Side-chain replacements in a minibinder against a streptococcal DUF5082 protein

The target was a DUF5082 domain-containing protein from Streptococcus.

Target sequence: MGEKAKLQAERTAALSKLQRVGDKIDALTTAKNKLESYNTEISYKLIDNDSIADTYHLDGTKYEKMTTDEQKLLTDLTGLFNSKRDPVITALESKISSLGIERDELEDLITSLDFSISYAKN

Starting binder sequence: MEEFIDLAEALAEIIEELSPEQREQVRSDFREAFETIAAALAVIGNPSEEDKERFRNIKRRVIQ

This is the structural model for those sequences.
Amino acid sequence: MGEKAKLQAERTAALSKLQRVGDKIDALTTAKNKLESYNTEISYKLIDNDSIADTYHLDGTKYEKMTTDEQKLLTDLTGLFNSKRDPVITALESKISSLGIERDELEDLITSLDFSISYAKN
Amino acid sequence: MEEFIDLAEALAEIIEELSPEQREQVRSDFREAFETIAAALAVIGNPSEEDKERFRNIKRRVIQ
């Protein structure tokens, strides 16, 4: 295999990896955005809507008024969800950031390979 | 990795503490949240066979 063909094979491999890194960033960004959105819906369905006696949820179901003990339980459960979600969001942000660095490095590599290929013999 | 499993366990614990009426109100949202966690875990991690079994057990509690 000549020097130019070696460089072209390396460029093809870098492009393939760049695609996989981009797909991961997209997937994790989608997951992060979805997990961030659940706080409002869960709180509304279980806790915020309960302050209005005999009202309907956004899905049309009717809630009955709760006791103070039931309200505390639901507040505690919503707090549990939020407390466990927050570290996940942080982990997703960290991984997305590191993948972004990898993406930038692959783009630089591809640019360097394009330059080297333009001067390569054979 | 552990934080993703911890969140999935929290979903199961919450579902199990709710009344049947409350579970129906949030079931779709919890299923989607669980599936979102699973999708992220598949992209990020290399879960052990033990972690995979933990996740399968949690799935049955949340999605069933």

All structures and changes in binding described here were computed, not measured.

1. The first trial applied E13I to the starting design, which served as the parent, the best design so far. Glu13, on the binder's first helix, only grazed target Leu80. Compared with the parent, E13I was predicted to reduce affinity sharply, and the variant could not be placed reliably on the target. So faint a contact did not explain the loss, although isoleucine may have been a poor substitute for a soluble, helix-favoring glutamate.

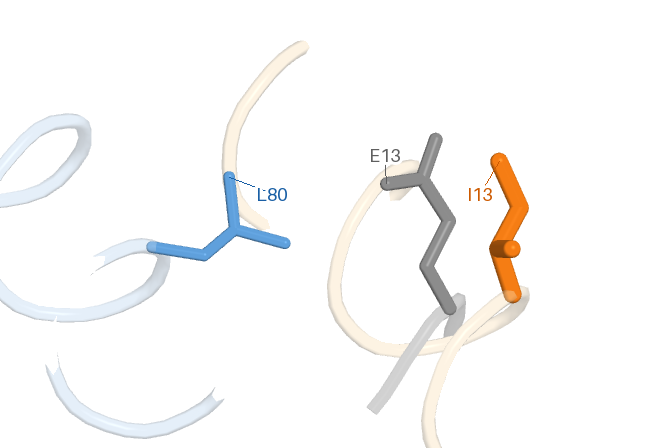
E13I overlaid on the parent's pose near target Leu80, with the old side chain gray, the new one orange and target residues blue. Only one of the repeated predictions is pictured each time, with dashes for its possible hydrogen bonds; the text goes by what most predictions agree on, which may be fewer bonds.

2. L7A shortened binder Leu7, which lay on the first helix against target Phe81, Lys84, Arg85 and Val88. Predicted affinity was severely compromised, and no dependable binding geometry emerged. Alanine's single methyl group probably left a gap where leucine had met the aromatic ring, the valine and the nonpolar stems of the basic residues.

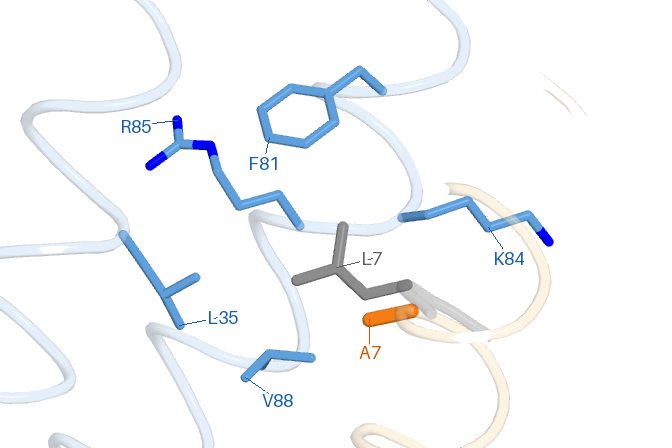
L7A with target Leu35, Phe81, Lys84, Arg85 and Val88.

3. L7I put an isomer of leucine into the same patch around target Phe81 and Val88. Engineered into the parent, it greatly loosened predicted binding and left the binder's position uncertain. Size and hydrophobicity were conserved, so shape probably mattered: isoleucine branches at the beta carbon, beside the backbone, and fills space differently.

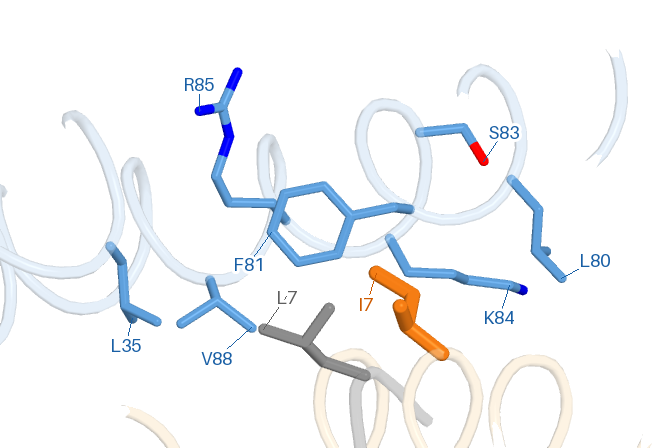
L7I overlaid on the parent's pose, near target Phe81, Lys84, Arg85 and Val88.

4. Next came T36R, on the binder's second helix. Thr36 rested against target Ala31, Lys34 and Leu35 and hydrogen-bonded to target Tyr38. The replacement hurt predicted binding badly, and no trustworthy complex was obtained. Arginine may have been too long for this niche, and it would have brought positive charge close to Lys34.

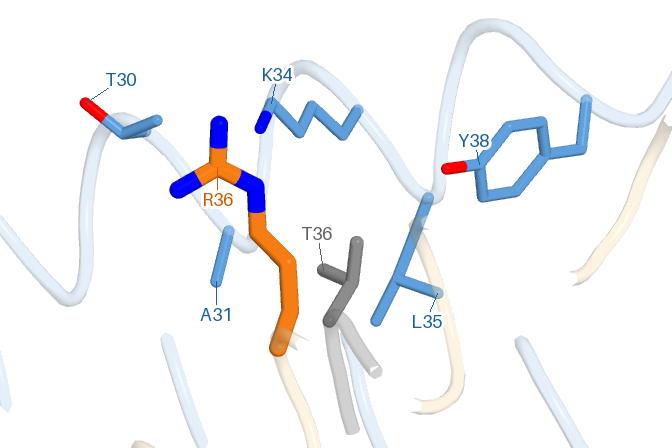
T36R overlaid on the parent's pose, near target Ala31, Lys34, Leu35 and Tyr38.

5. This trial combined D6N and F30M. Binder Asp6 skimmed target Lys84, while binder Phe30 leaned on target Ile42. Within the binder, the pair did not appreciably alter predicted affinity, and the parent was kept. Asn6 and Met30 retained those contacts, and binder Leu7 additionally reached target Leu35. Flexible, nonpolar methionine apparently could stand in for the ring, at least alongside D6N.

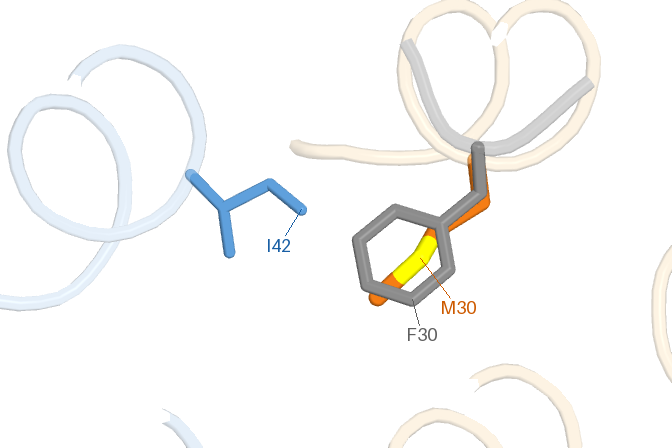
F30M beside target Ile42.

6. F4V and A10Q both changed the first helix, where Phe4 covered target Val88, Ala91 and Leu92, and Ala10 sat against target Leu80 and Lys84. Relative to the parent, they were predicted to reduce affinity greatly, with no convincing placement of the binder. Valine may have covered too little surface, or glutamine may have crowded a close approach; the trial could not separate these possibilities.

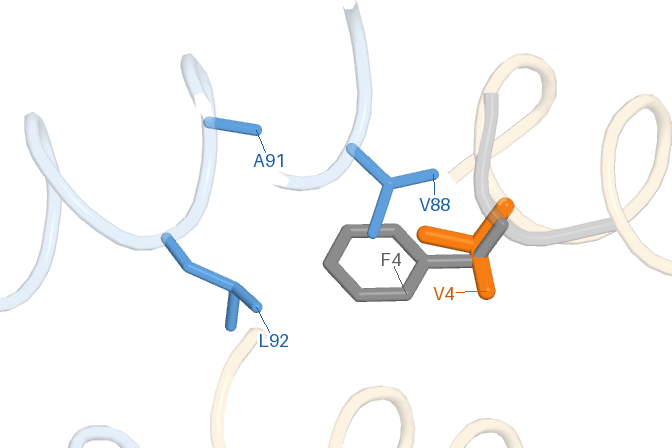
F4V overlaid on the parent's pose, near target Val88, Ala91 and Leu92.

7. I14E placed a carboxylate on the first helix where binder Ile14 had nestled against target Leu77 and Phe81. Predicted affinity fell into a far poorer class, and the modelled arrangement was unreliable. Burying a charge against nonpolar side chains strips away its water without supplying a partner, which probably accounted for the loss.

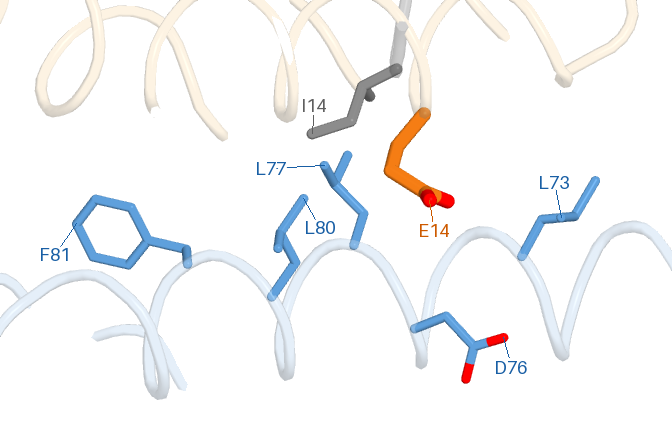
I14E near target Leu73, Asp76, Leu77, Leu80 and Phe81.

8. L7V returned to the binder leucine that met target Phe81, Lys84, Arg85 and Val88. Introduced into the parent, it loosened predicted binding drastically, and no well-defined complex resulted. Valine is both shorter than leucine and beta-branched. Taken with alanine and isoleucine, it suggested that this site needed leucine's particular reach and shape.

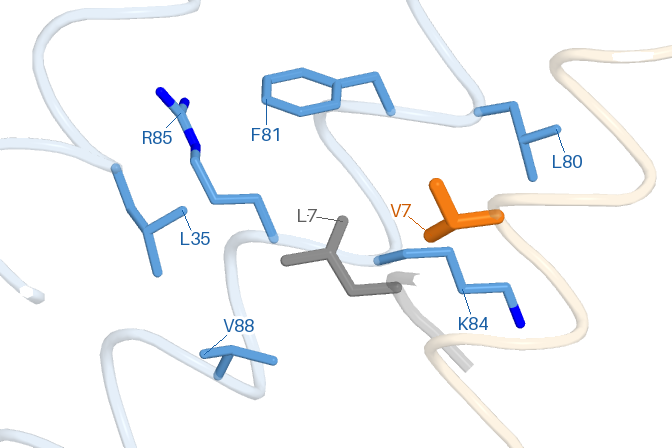
L7V overlaid on the parent's pose, near target Leu35, Phe81, Lys84, Arg85 and Val88.

9. The next replacement was V43A, late in the second helix, where binder Val43 touched target Lys24 and Leu28. It hurt predicted binding severely, leaving the docking in doubt. Removing two methyl groups probably weakened a nonpolar contact that held down this end of the helix.

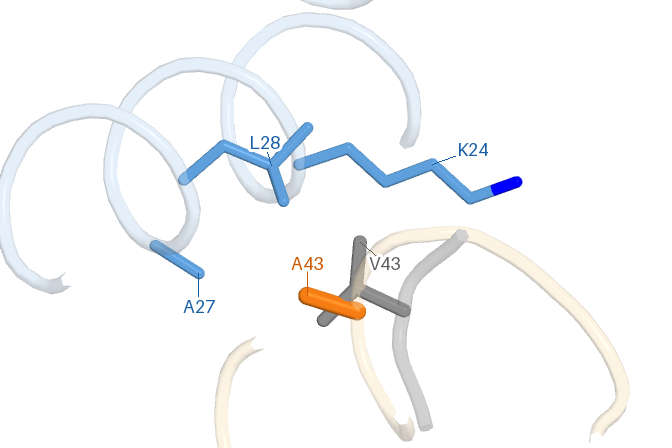
V43A with target Lys24, Ala27 and Leu28.

10. A33I enlarged binder Ala33, which faced target Tyr38 from the middle of the second helix. The change increased predicted affinity, and the variant became the parent. Ile33 kept Tyr38 and reached target Phe81, while binder Asp29 also settled against Tyr38. Binder Thr36 lost its hydrogen bond to Tyr38 and its contact with target Lys34. Filling spare room between the aromatic rings apparently outweighed those losses.

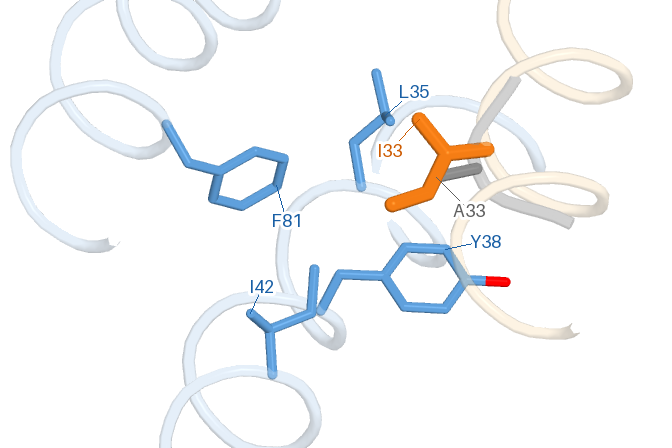
A33I among target Leu35, Tyr38, Ile42 and Phe81.

11. E17R reversed the charge of binder Glu17, which lay against target Leu77 at the end of the first helix. Compared with the parent, it was predicted to enhance affinity, and it was carried forward. Arg17 still rested on Leu77, and the distant binder Ile44 regained a contact with target Lys95. No new salt bridge appeared, so the contacts offered little explanation, although arginine's long stem may have suited the leucine.

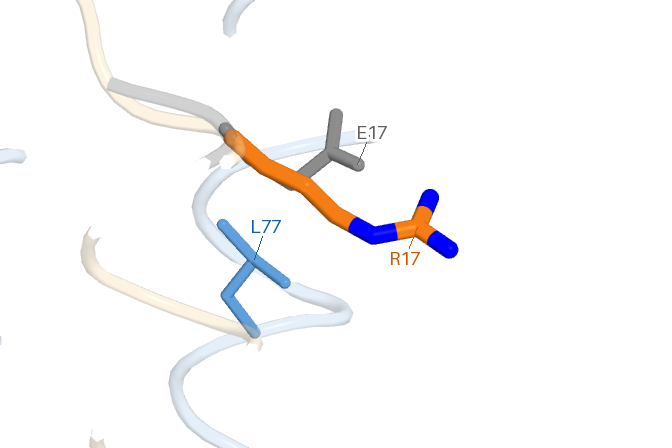
E17R beside target Leu77.

12. D29E and I44F were tried together on the second helix. Binder Asp29 touched target Tyr38 and formed a salt bridge with target Lys45, but lay near the like-charged target Glu41; binder Ile44 met target Leu28 and Lys95. Predicted affinity was essentially unaltered, so the parent stayed. Glu29 kept both the attraction and the repulsion but lost Tyr38, and Phe44 exchanged Leu28 for target Ala91. Binder Ile33 gained target Ile42, while binder Glu32 lost a salt bridge to target Lys34. These shifts may have roughly cancelled.

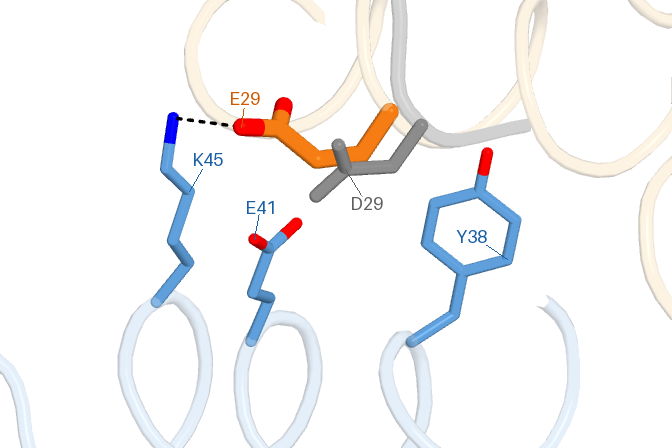
D29E with target Tyr38, Glu41 and Lys45.

13. D29L was paired with I37V. Binder Asp29 still lay by target Tyr38, between Glu41 and Lys45, whereas binder Ile37 had no consistent target contact. Built into the parent, the pair tightened predicted binding, and both replacements were adopted. Leu29 fitted against target Tyr38, Glu41, Ile42 and Lys45, and Val37 brushed target Leu35. Binder Ile33 reached Ile42 and binder Thr36 recovered its hydrogen bond to Tyr38, although binder Glu32 lost its salt bridge to target Lys34. Broader nonpolar contact and relief from Glu41's repulsion plausibly repaid the lost Lys45 salt bridge, but neither replacement was tested alone.

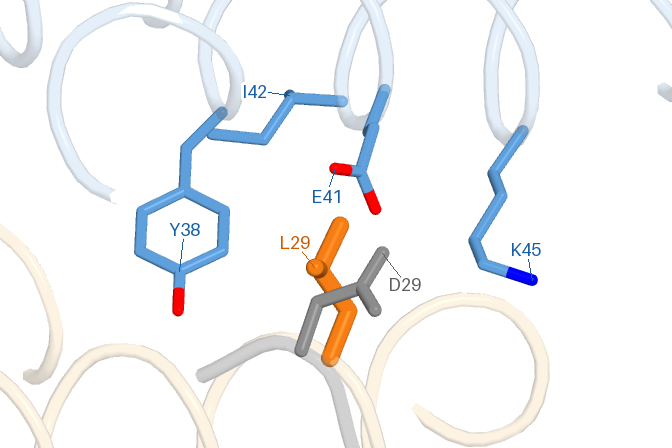
D29L among target Tyr38, Glu41, Ile42 and Lys45.

14. Next was Q25R, early in the second helix, where binder Gln25 made only glancing contact with target Lys45, Leu46 and Asn49. It left predicted binding much as it was and was not retained. Arg25 lay against Asn49, probably too near the rim of the interface to contribute much.

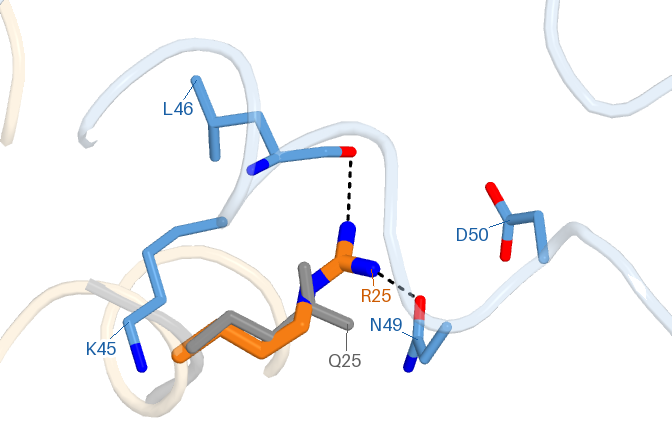
Q25R near target Lys45, Leu46, Asn49 and Asp50.

15. E3P and I44V changed positions on different helices. In the parent, Glu3 contacted target Pro87, Val88 and Ala91, and Ile44 contacted target Leu28 and Lys95. Together they scarcely altered predicted affinity, and the parent was unchanged. Pro3 kept only Pro87, while Val44 kept isoleucine's partners. Proline was probably tolerated because a helix's first turn does not need the backbone amide hydrogen that proline lacks.

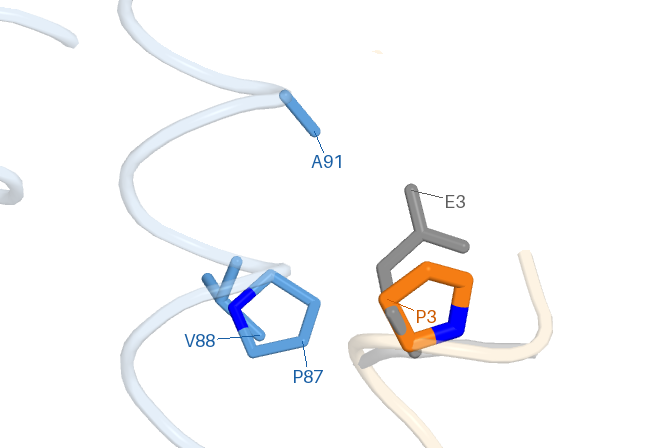
E3P with target Pro87, Val88 and Ala91.

16. Q25R was then combined with S28G. Binder Gln25 skirted target Lys45, Leu46 and Asn49, and the nearby binder Ser28 made no lasting target contact. Against the parent, the pair was predicted to roughly preserve affinity, and it was set aside. Arg25 now formed a salt bridge with target Asp50, while Gly28 stayed clear of the target. An exposed ion pair may have been worth little in water, or glycine's flexibility may have offset it.

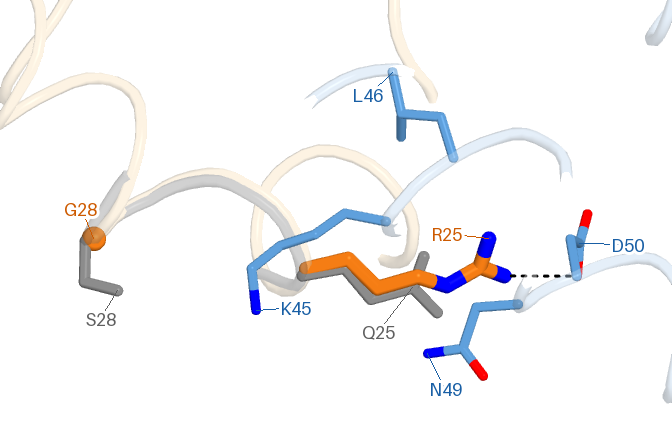
Q25R, from the variant also carrying S28G, near target Lys45, Leu46, Asn49 and Asp50.

17. I44T introduced a hydroxyl group where binder Ile44 met target Leu28 and Lys95. Predicted affinity remained in about the same class, and the parent was retained. Thr44 kept both contacts. Together with the variants carrying phenylalanine and valine, this suggested a partly exposed position with loose requirements for size and polarity.

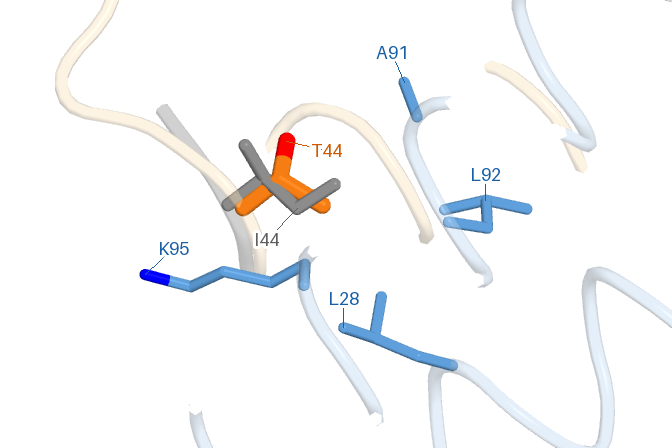
I44T near target Leu28, Ala91, Leu92 and Lys95.

The best design overall came from trial 13 and carried E17R, D29L, A33I and I37V. It had a confidently modelled interface and was predicted to bind far better than the starting design.

Final binder sequence: MEEFIDLAEALAEIIERLSPEQREQVRSLFREIFETVAAALAVIGNPSEEDKERFRNIKRRVIQ

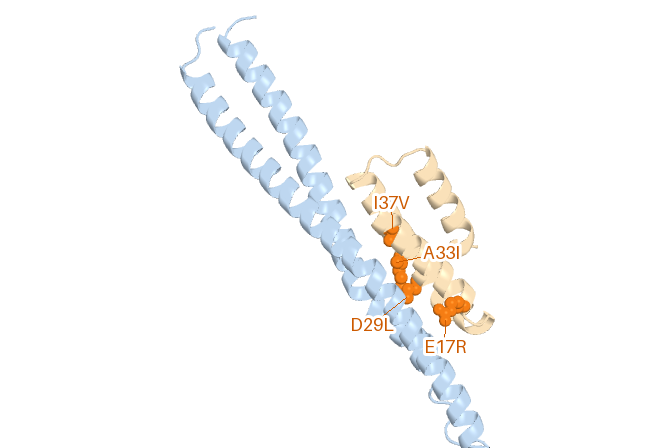
The final complex, with the target pale blue, the binder pale orange and side chains that differ from the start shown as orange spheres.

The predictions favored a closely fitted, largely nonpolar binding face spread over two helices. On the first, they favored leucine specifically at position 7, against target Phe81 and Val88, and hydrophobic Ile14 against target Leu77 and Phe81. Arginine was preferred to glutamate at 17, and glutamate to isoleucine at 13. Phe4 and Ala10 were best left alone, although they were only changed together.

On the second helix, the predictions favored isoleucine over alanine at 33, reaching target Tyr38 and Phe81, and leucine at 29 beside target Tyr38 and Ile42, in combination with Val37. They also favored compact Thr36 near target Lys34 and Tyr38, and Val43 against target Leu28. Binder positions 25 and 44 accepted other side chains, as did 3, 6, 28 and 30 in paired replacements, all without predicted gain. The changes to avoid were shrinking or reshaping Leu7, trimming Val43, and putting an acid at 14 or a long basic side chain at 36.